Mutating a minibinder against SsgA

The target was the sporulation and cell division protein SsgA from Wenjunlia.

Target sequence: MLTAVRQAIRLEVVSTPRTAVPITAELCYLPEEPYSVHIHLPPATPLGTGTRWTFSRDLLGAGLGRSSHLDGVWIWPVPPEHTRIALEDPDGTVLLQADSSDLLRFLDRSYAAVPAGSERHHGHSAPDRRPGP

Starting binder sequence: MVKIEELEEVLELIEDEEEREEAKEAVENGDAAEFWIDENVQVVIMPNGVLFFITENKKGRFHTAKTLEEVKEYLEQ

This is the structural model for those sequences.
Amino acid sequence: MLTAVRQAIRLEVVSTPRTAVPITAELCYLPEEPYSVHIHLPPATPLGTGTRWTFSRDLLGAGLGRSSHLDGVWIWPVPPEHTRIALEDPDGTVLLQADSSDLLRFLDRSYAAVPAGSERHHGHSAPDRRPGP
Amino acid sequence: MVKIEELEEVLELIEDEEEREEAKEAVENGDAAEFWIDENVQVVIMPNGVLFFITENKKGRFHTAKTLEEVKEYLEQ
């Protein structure tokens, strides 16, 4: 039984040209959800109570190196040391910035727990990958 | 990928020539270029697309457009 990977991370919520609000959030990786990562905001944030997003782990990894997009989540590097994440949902888009090294450290821990290519062995609903006839 | 014609049109939104050239160079090098149009619209030009984040009075959320035409339609509303 593998333990969840949790990491406190300082983020900035970008809201206007002059306003970026620092918050502390939690990044979480659950081996039983092996393809996903989660960002959980504390209860009293500028964005509302208890906000949580889930998106692809591989998207986060790709976004550290180049602009990347999947399912309403955009991630791109802002050299030399930052990464931007845009999260689309029905109420509008949230724009976050994090230190790239913090995201990389979280990803390294997540891949140490469940290596890339091993994800299918950990989910309760892992797809059958065997070829048909 | 951002088309050359679309890239040039979006770059013309940058009034300062030095900033415009820096943005063009960044995108040609495979990087993102970010700038604001006045107080309300952030533009992010990436090799794989353009995003327009339009400030709304919705507690730190943006309306997002993917083309300059969408921005114009939204602002003329």

Every structure and binding effect described here was computed, not measured.

1. Variant E34I gave a loss in predicted affinity. On the binder's first strand, E34 had hydrogen-bonded to the target's W76 and formed a salt bridge with its R84. Isoleucine could do neither and only rested against W76, while the binder's A32 lost its own contact with that ring. The position seemed to need a polar, acidic partner for the target.

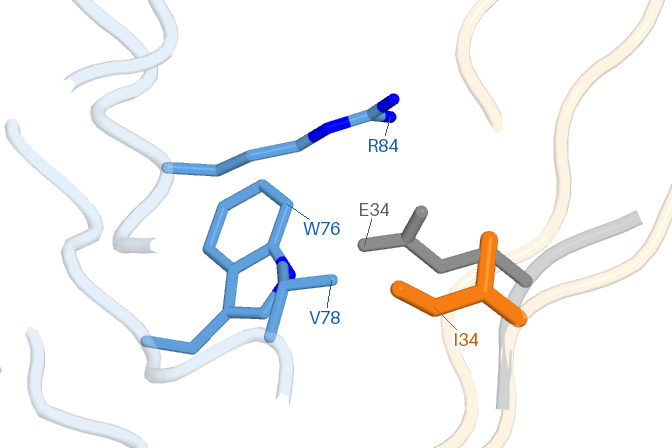
E34I near the target's W76, V78 and R84, with the old side chain gray, the new one orange and target residues blue. Here and below, any dashes link polar atoms that lie close in one sampled model; the text follows the consensus of the predictions, so the two can differ.

2. With M46S, predicted binding stayed about where it was. The second-strand methionine had lain against the target's S67, W74 and W76. Serine gave up that packing but hydrogen-bonded to S67, which may have compensated. The incumbent, the best design so far, kept M46.

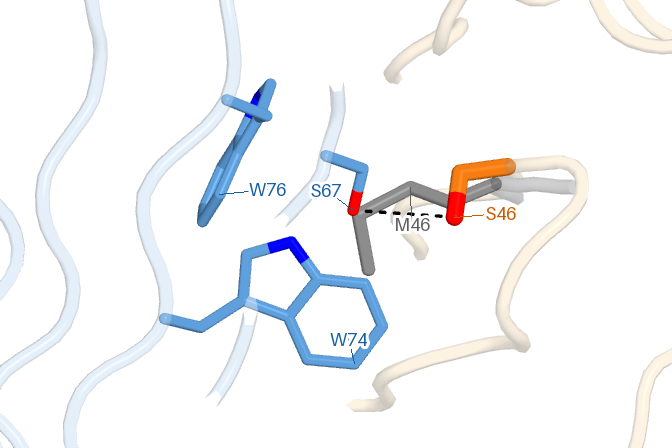
M46S beside the target's S67, W74 and W76.

3. According to the prediction, T64I made the binder better at holding the target. The fourth-strand threonine had hydrogen-bonded to the target's T93. Isoleucine, similarly branched but nonpolar, instead nestled against the target's W74, E88 and T93, and the binder's R61 gained a hydrogen bond to the backbone of target G92. Broader packing apparently outweighed the lost hydroxyl. This variant became the incumbent.

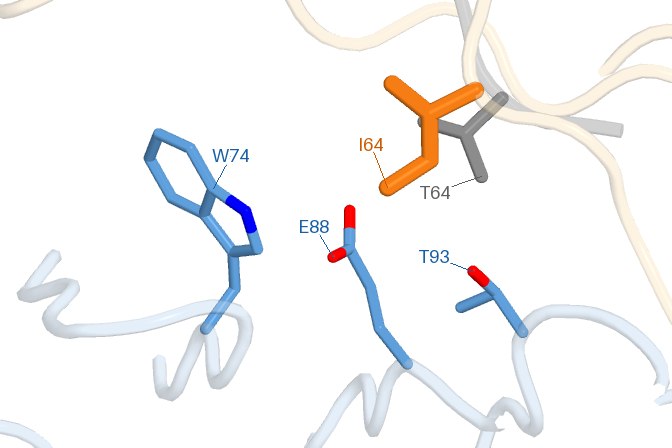
T64I among the target's W74, E88 and T93.

4. By the model's reckoning, the E39A, F53H and R61F variant was a far weaker binder than the incumbent. It could not be placed reliably on the target, so only the old contacts offered clues. E39, in a loop, had paired with the target's R18, and third-strand F53 had covered its W76, A86 and T93. Fourth-strand R61 had formed a salt bridge with target D89 and hydrogen bonds to the backbone of L47 and G92. Losing charge pairs and making a hydrophobic contact more polar could each have contributed.

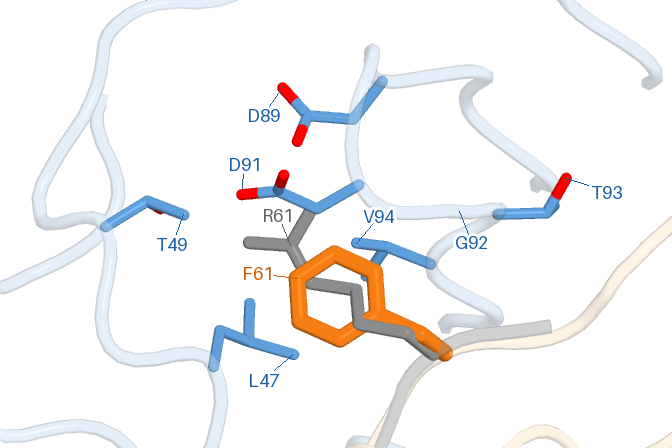
R61F with the target's L47, T49, D89 and D91 to V94.

5. For the variant with A32L, W36Q and R61W, modelled engagement of the target waned. On the first strand, L32 reached the target's S67 and W76, where alanine had only grazed W76. Q36 left the target's S15 and T16, touching P17 and R18. W61 spread across the target's L47 and the region around G92, but without arginine's salt bridge and backbone hydrogen bonds. The added bulk may not have repaid those losses, though no single mutation could be blamed.

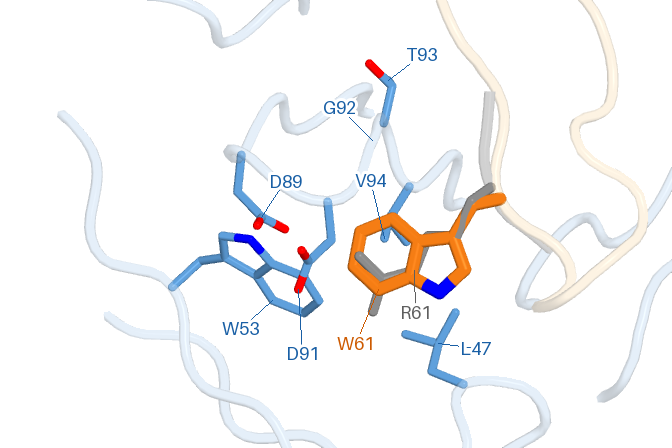
R61W against the target's L47, W53, D89 and D91 to V94.

6. E56R, when placed in the incumbent, shifted predicted binding very unfavorably. The third-strand glutamate had made no steady contact with the target, and arginine only brushed the target's D91 and G92. Reversing the charge near an aspartate might have seemed helpful, but no salt bridge formed. The contacts did not explain so large a drop.

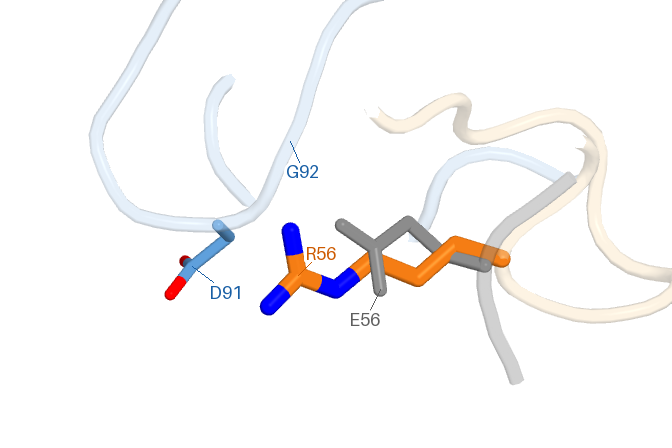
E56R near the target's D91 and G92.

7. Variant M1Y brought a gain in predicted affinity. At the binder's N-terminus, both methionine and tyrosine leaned on the target's W74. The partner was unchanged, but a flat, rigid ring may have suited the tryptophan better than a flexible chain did. M1Y joined T64I in the incumbent.

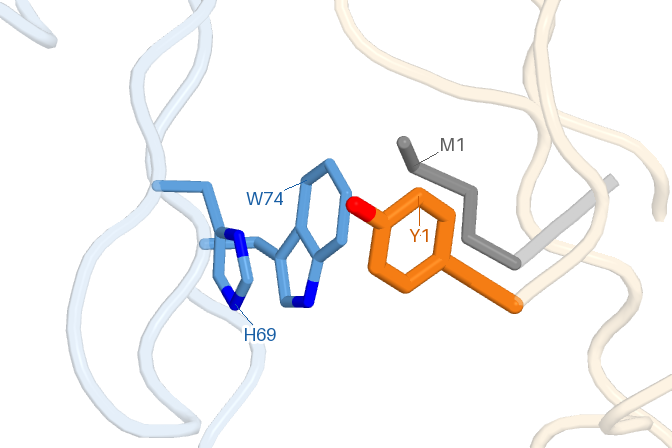
M1Y beside the target's H69 and W74.

8. When it came to F52Q, E56R and K59D together, predicted binding got much worse, and no trustworthy arrangement of the complex emerged. Third-strand F52 had made no steady target contact, E56 had skimmed the target's D91 and G92, and loop residue K59 had skimmed its P46 and L47. Such faint contacts explained little. E56R had already fared badly alone, but the other mutations could also have contributed.

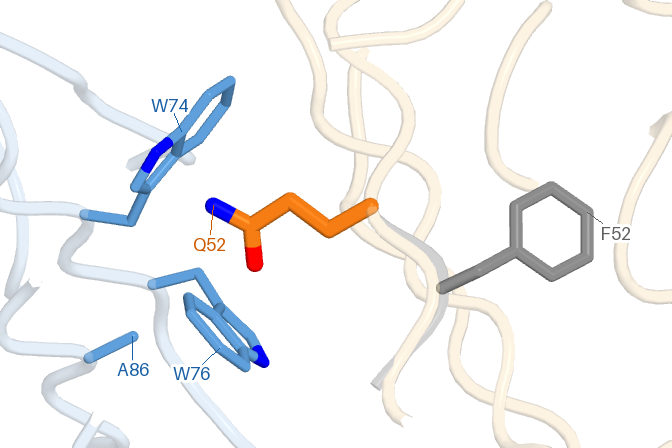
F52Q, with the variant laid onto the earlier design's pose, and the target's W74, W76 and A86.

9. The prediction was that N48W, K58R and F62I left the binder far worse at holding the target. In a loop, W48 traded asparagine's hydrogen bond to target S67 for packing against H69 and W74. R58 lost lysine's faint touch on target D91. Fourth-strand I62 kept the backbone hydrogen bond to target T93 but no longer reached V14. Elsewhere, the binder's A32 and M46 lost contact with the target's W76 and W74, respectively, and R61 lost its salt bridge, suggesting a widely disturbed fit.

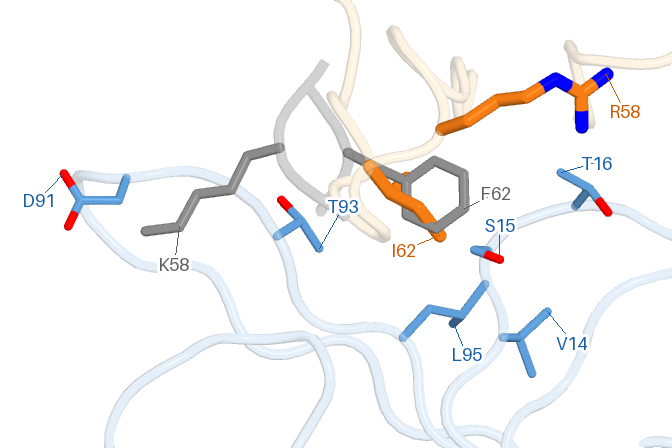
F62I and K58R with the target's V14, S15, T16, D91, T93 and L95.

10. The model rated the F52Q variant a much weaker binder than the incumbent. Neither side chain steadily touched the target, yet the binder's A32 came away from target W76, and N48 and R61 lost their hydrogen bonds to target S67 and G92. Side chains alternate faces along a strand, so F52, between the target-facing L51 and F53, probably supported the binder's core. A polar replacement may have distorted the sheet, and could have done the same in variant 8.

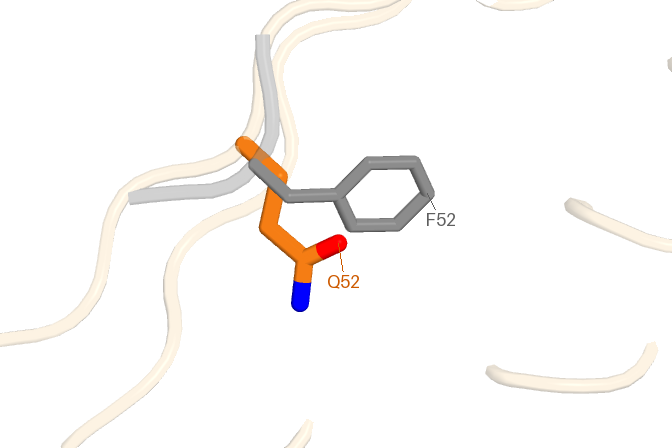
F52Q, with no target residue close enough to be drawn.

11. With E56H, K58N and F62Y, computed engagement of the target weakened. H56 only grazed the target's D91, and N58 made no steady contact. Y62 kept phenylalanine's packing against the target's V14, S15 and L95 and its backbone bond to T93, while adding hydrogen bonds to the backbone of V14 and S15. The contacts did not account for the loss, although new hydrogen bonds need not help when they replace bonds to water.

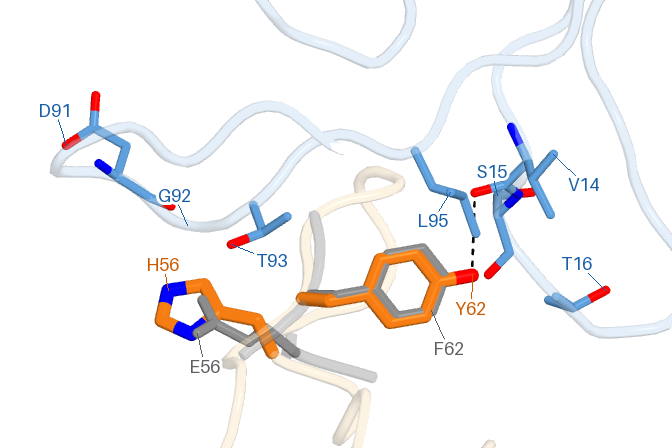
F62Y and E56H with the target's V14, S15, T16, D91, G92, T93 and L95.

12. Introducing N48G into the incumbent moved predicted binding in an unfavorable direction. Without a side chain, this loop position lost its hydrogen bond to the target's S67 and came only lightly against H69 and W74. The missing bond was a plausible cause, and glycine may also have loosened the loop.

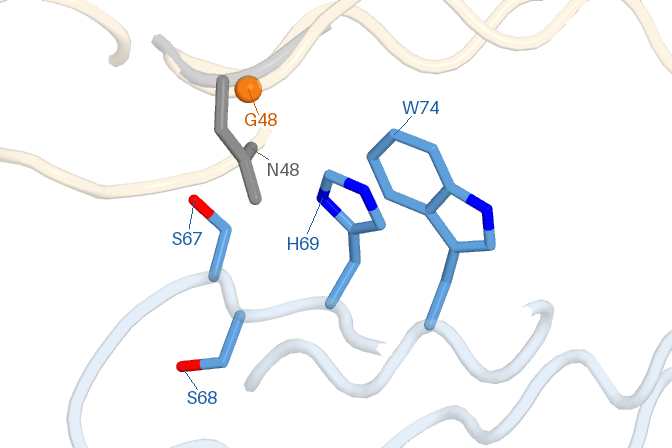
N48G near the target's S67, S68, H69 and W74.

13. Variant N48D lowered predicted affinity. Aspartate has nearly the shape of asparagine, but it is charged and its side chain cannot donate a hydrogen bond. It made only glancing contact with the target's S67, and renewed packing of the binder's I64 against target W74 did not make up the difference. Every replacement tried for N48 had lost the S67 bond, suggesting that the neutral amide mattered.

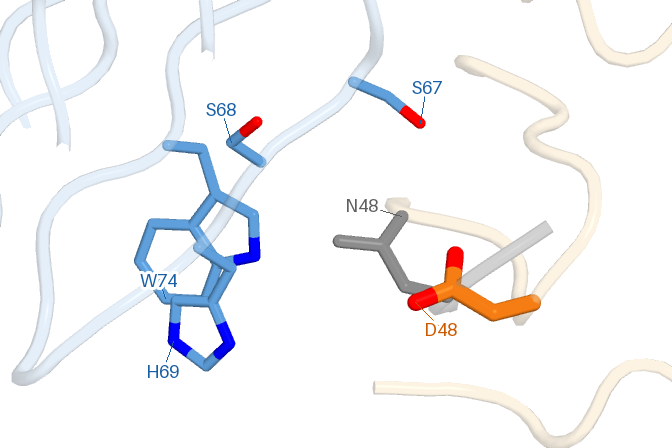
N48D near the target's S67, S68, H69 and W74.

14. As for E34D, modelled binding was essentially unchanged. The shorter acid lost the hydrogen bond to the target's W76 but kept the salt bridge with R84, and the binder's W36 gained contact with target S15. Set beside E34I, this suggested that the charge pair was the more important interaction. The incumbent retained E34.

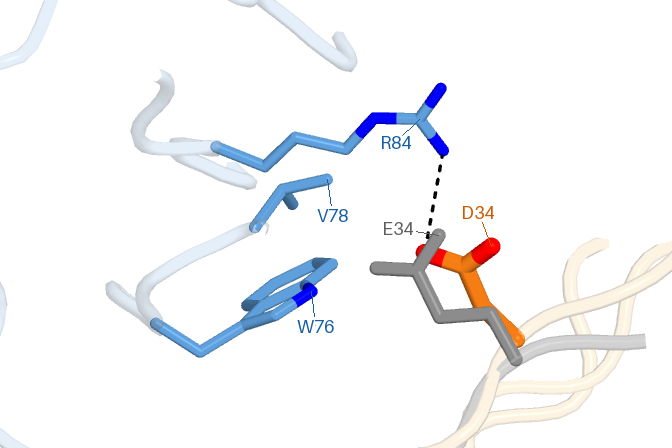
E34D near the target's W76, V78 and R84.

15. According to the prediction, I37L, Q42L and E56R together improved the binder's hold on the target. First-strand position 37 made no steady target contact before or after. On the second strand, Q42 had brushed the target's R84 and L95, whereas leucine brushed only L95. R56 settled against target G92, which glutamate had only skimmed. Since E56R alone had done very poorly in an earlier incumbent, its effect seemed to depend on context. The leucines may have adjusted the sheet, but none of the mutations could be credited individually. All three were carried forward.

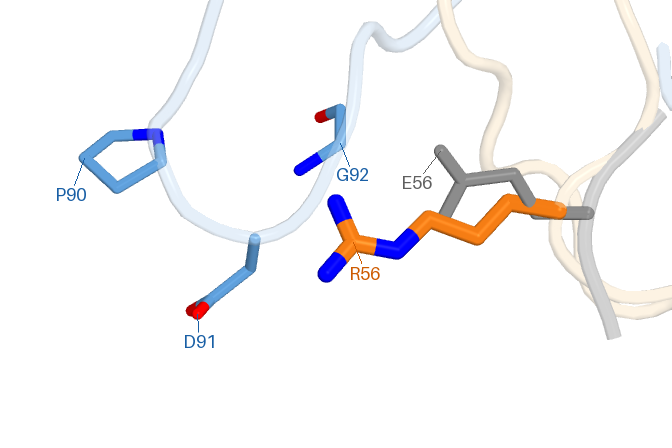
E56R beside the target's P90, D91 and G92.

16. By the model's reckoning, the L51I variant bound far more weakly than the incumbent. The third-strand leucine had touched both W74 and W76 of the target, while isoleucine reached only W74. The binder's N48 also lost its hold on target S67, and R61 its packing against target D91. Moving the branch closer to the backbone apparently spoiled a close fit, even with size and hydrophobicity preserved.

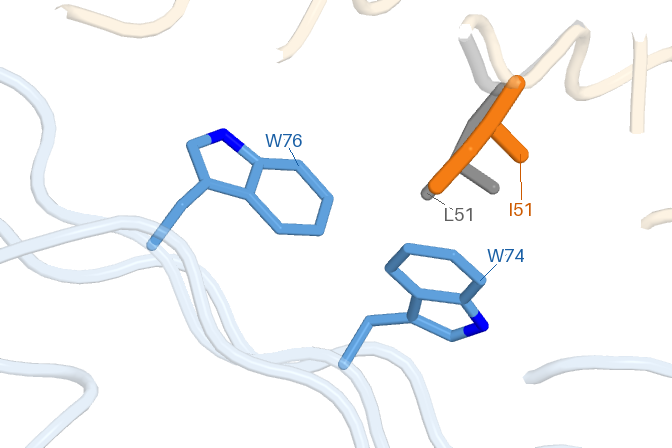
L51I against the target's W74 and W76.

17. With R56Q, predicted engagement of the target persisted about unchanged. Arginine had rested on the target's G92, while glutamine only grazed D91 and G92. Neither that packing nor the positive charge therefore seemed essential to the gain in variant 15. The incumbent kept R56.

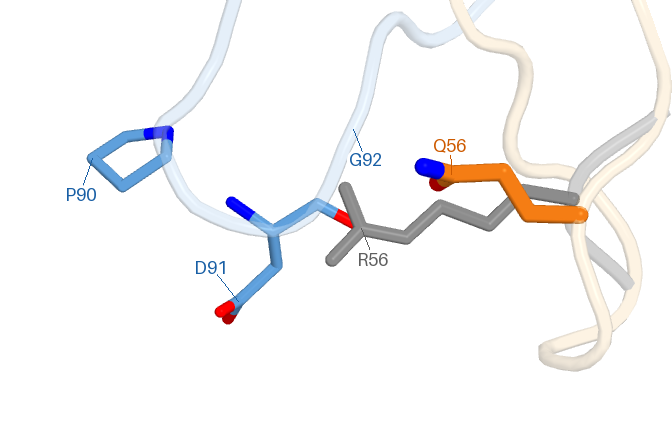
R56Q beside the target's P90, D91 and G92.

The best design overall was variant 15, carrying M1Y, I37L, Q42L, E56R and T64I. Its interface was modelled with confidence, and it was predicted to bind far better than the starting design.

Final binder sequence: YVKIEELEEVLELIEDEEEREEAKEAVENGDAAEFWLDENVLVVIMPNGVLFFITRNKKGRFHIAKTLEEVKEYLEQ

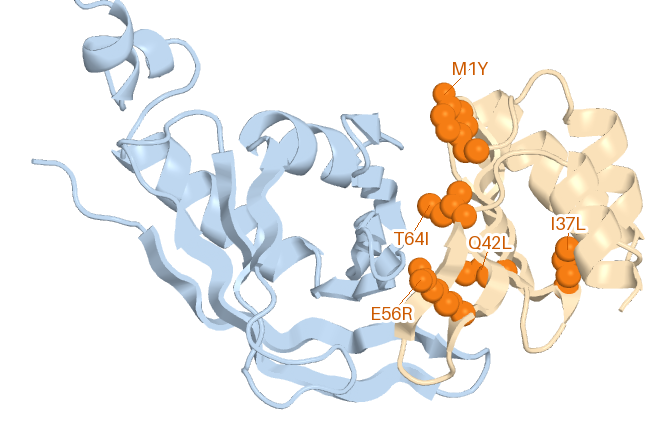
The whole final complex, with the target pale blue, the binder pale orange and side chains that differ from the start as orange spheres.

The predictions favored a binder sheet that covered the target's W74 and W76 with well-fitted, largely nonpolar side chains: tyrosine at binder position 1 and leucine at 51, alongside A32, V44, M46 and F53, although position 46 tolerated serine. Isoleucine was preferred to threonine at 64, against the target's E88 and T93. The binder's F62 joined the backbone of target T93 and covered V14 and S15, while W36 covered the target's T16 and P17.

Around this packing, the predictions favored an acid at binder position 34 for the target's R84 and asparagine at 48 for its S67. Arginine at 61 paired with target D89 and bonded to the nearby backbone, though it and the aromatics at 36, 53 and 62 were only ever replaced in combinations. The changes to avoid were removing the acid at 34 or the amide at 48, isoleucine at 51, a polar residue in place of the probably buried F52, and arginine at 56 without the mutations that accompanied it in the final design.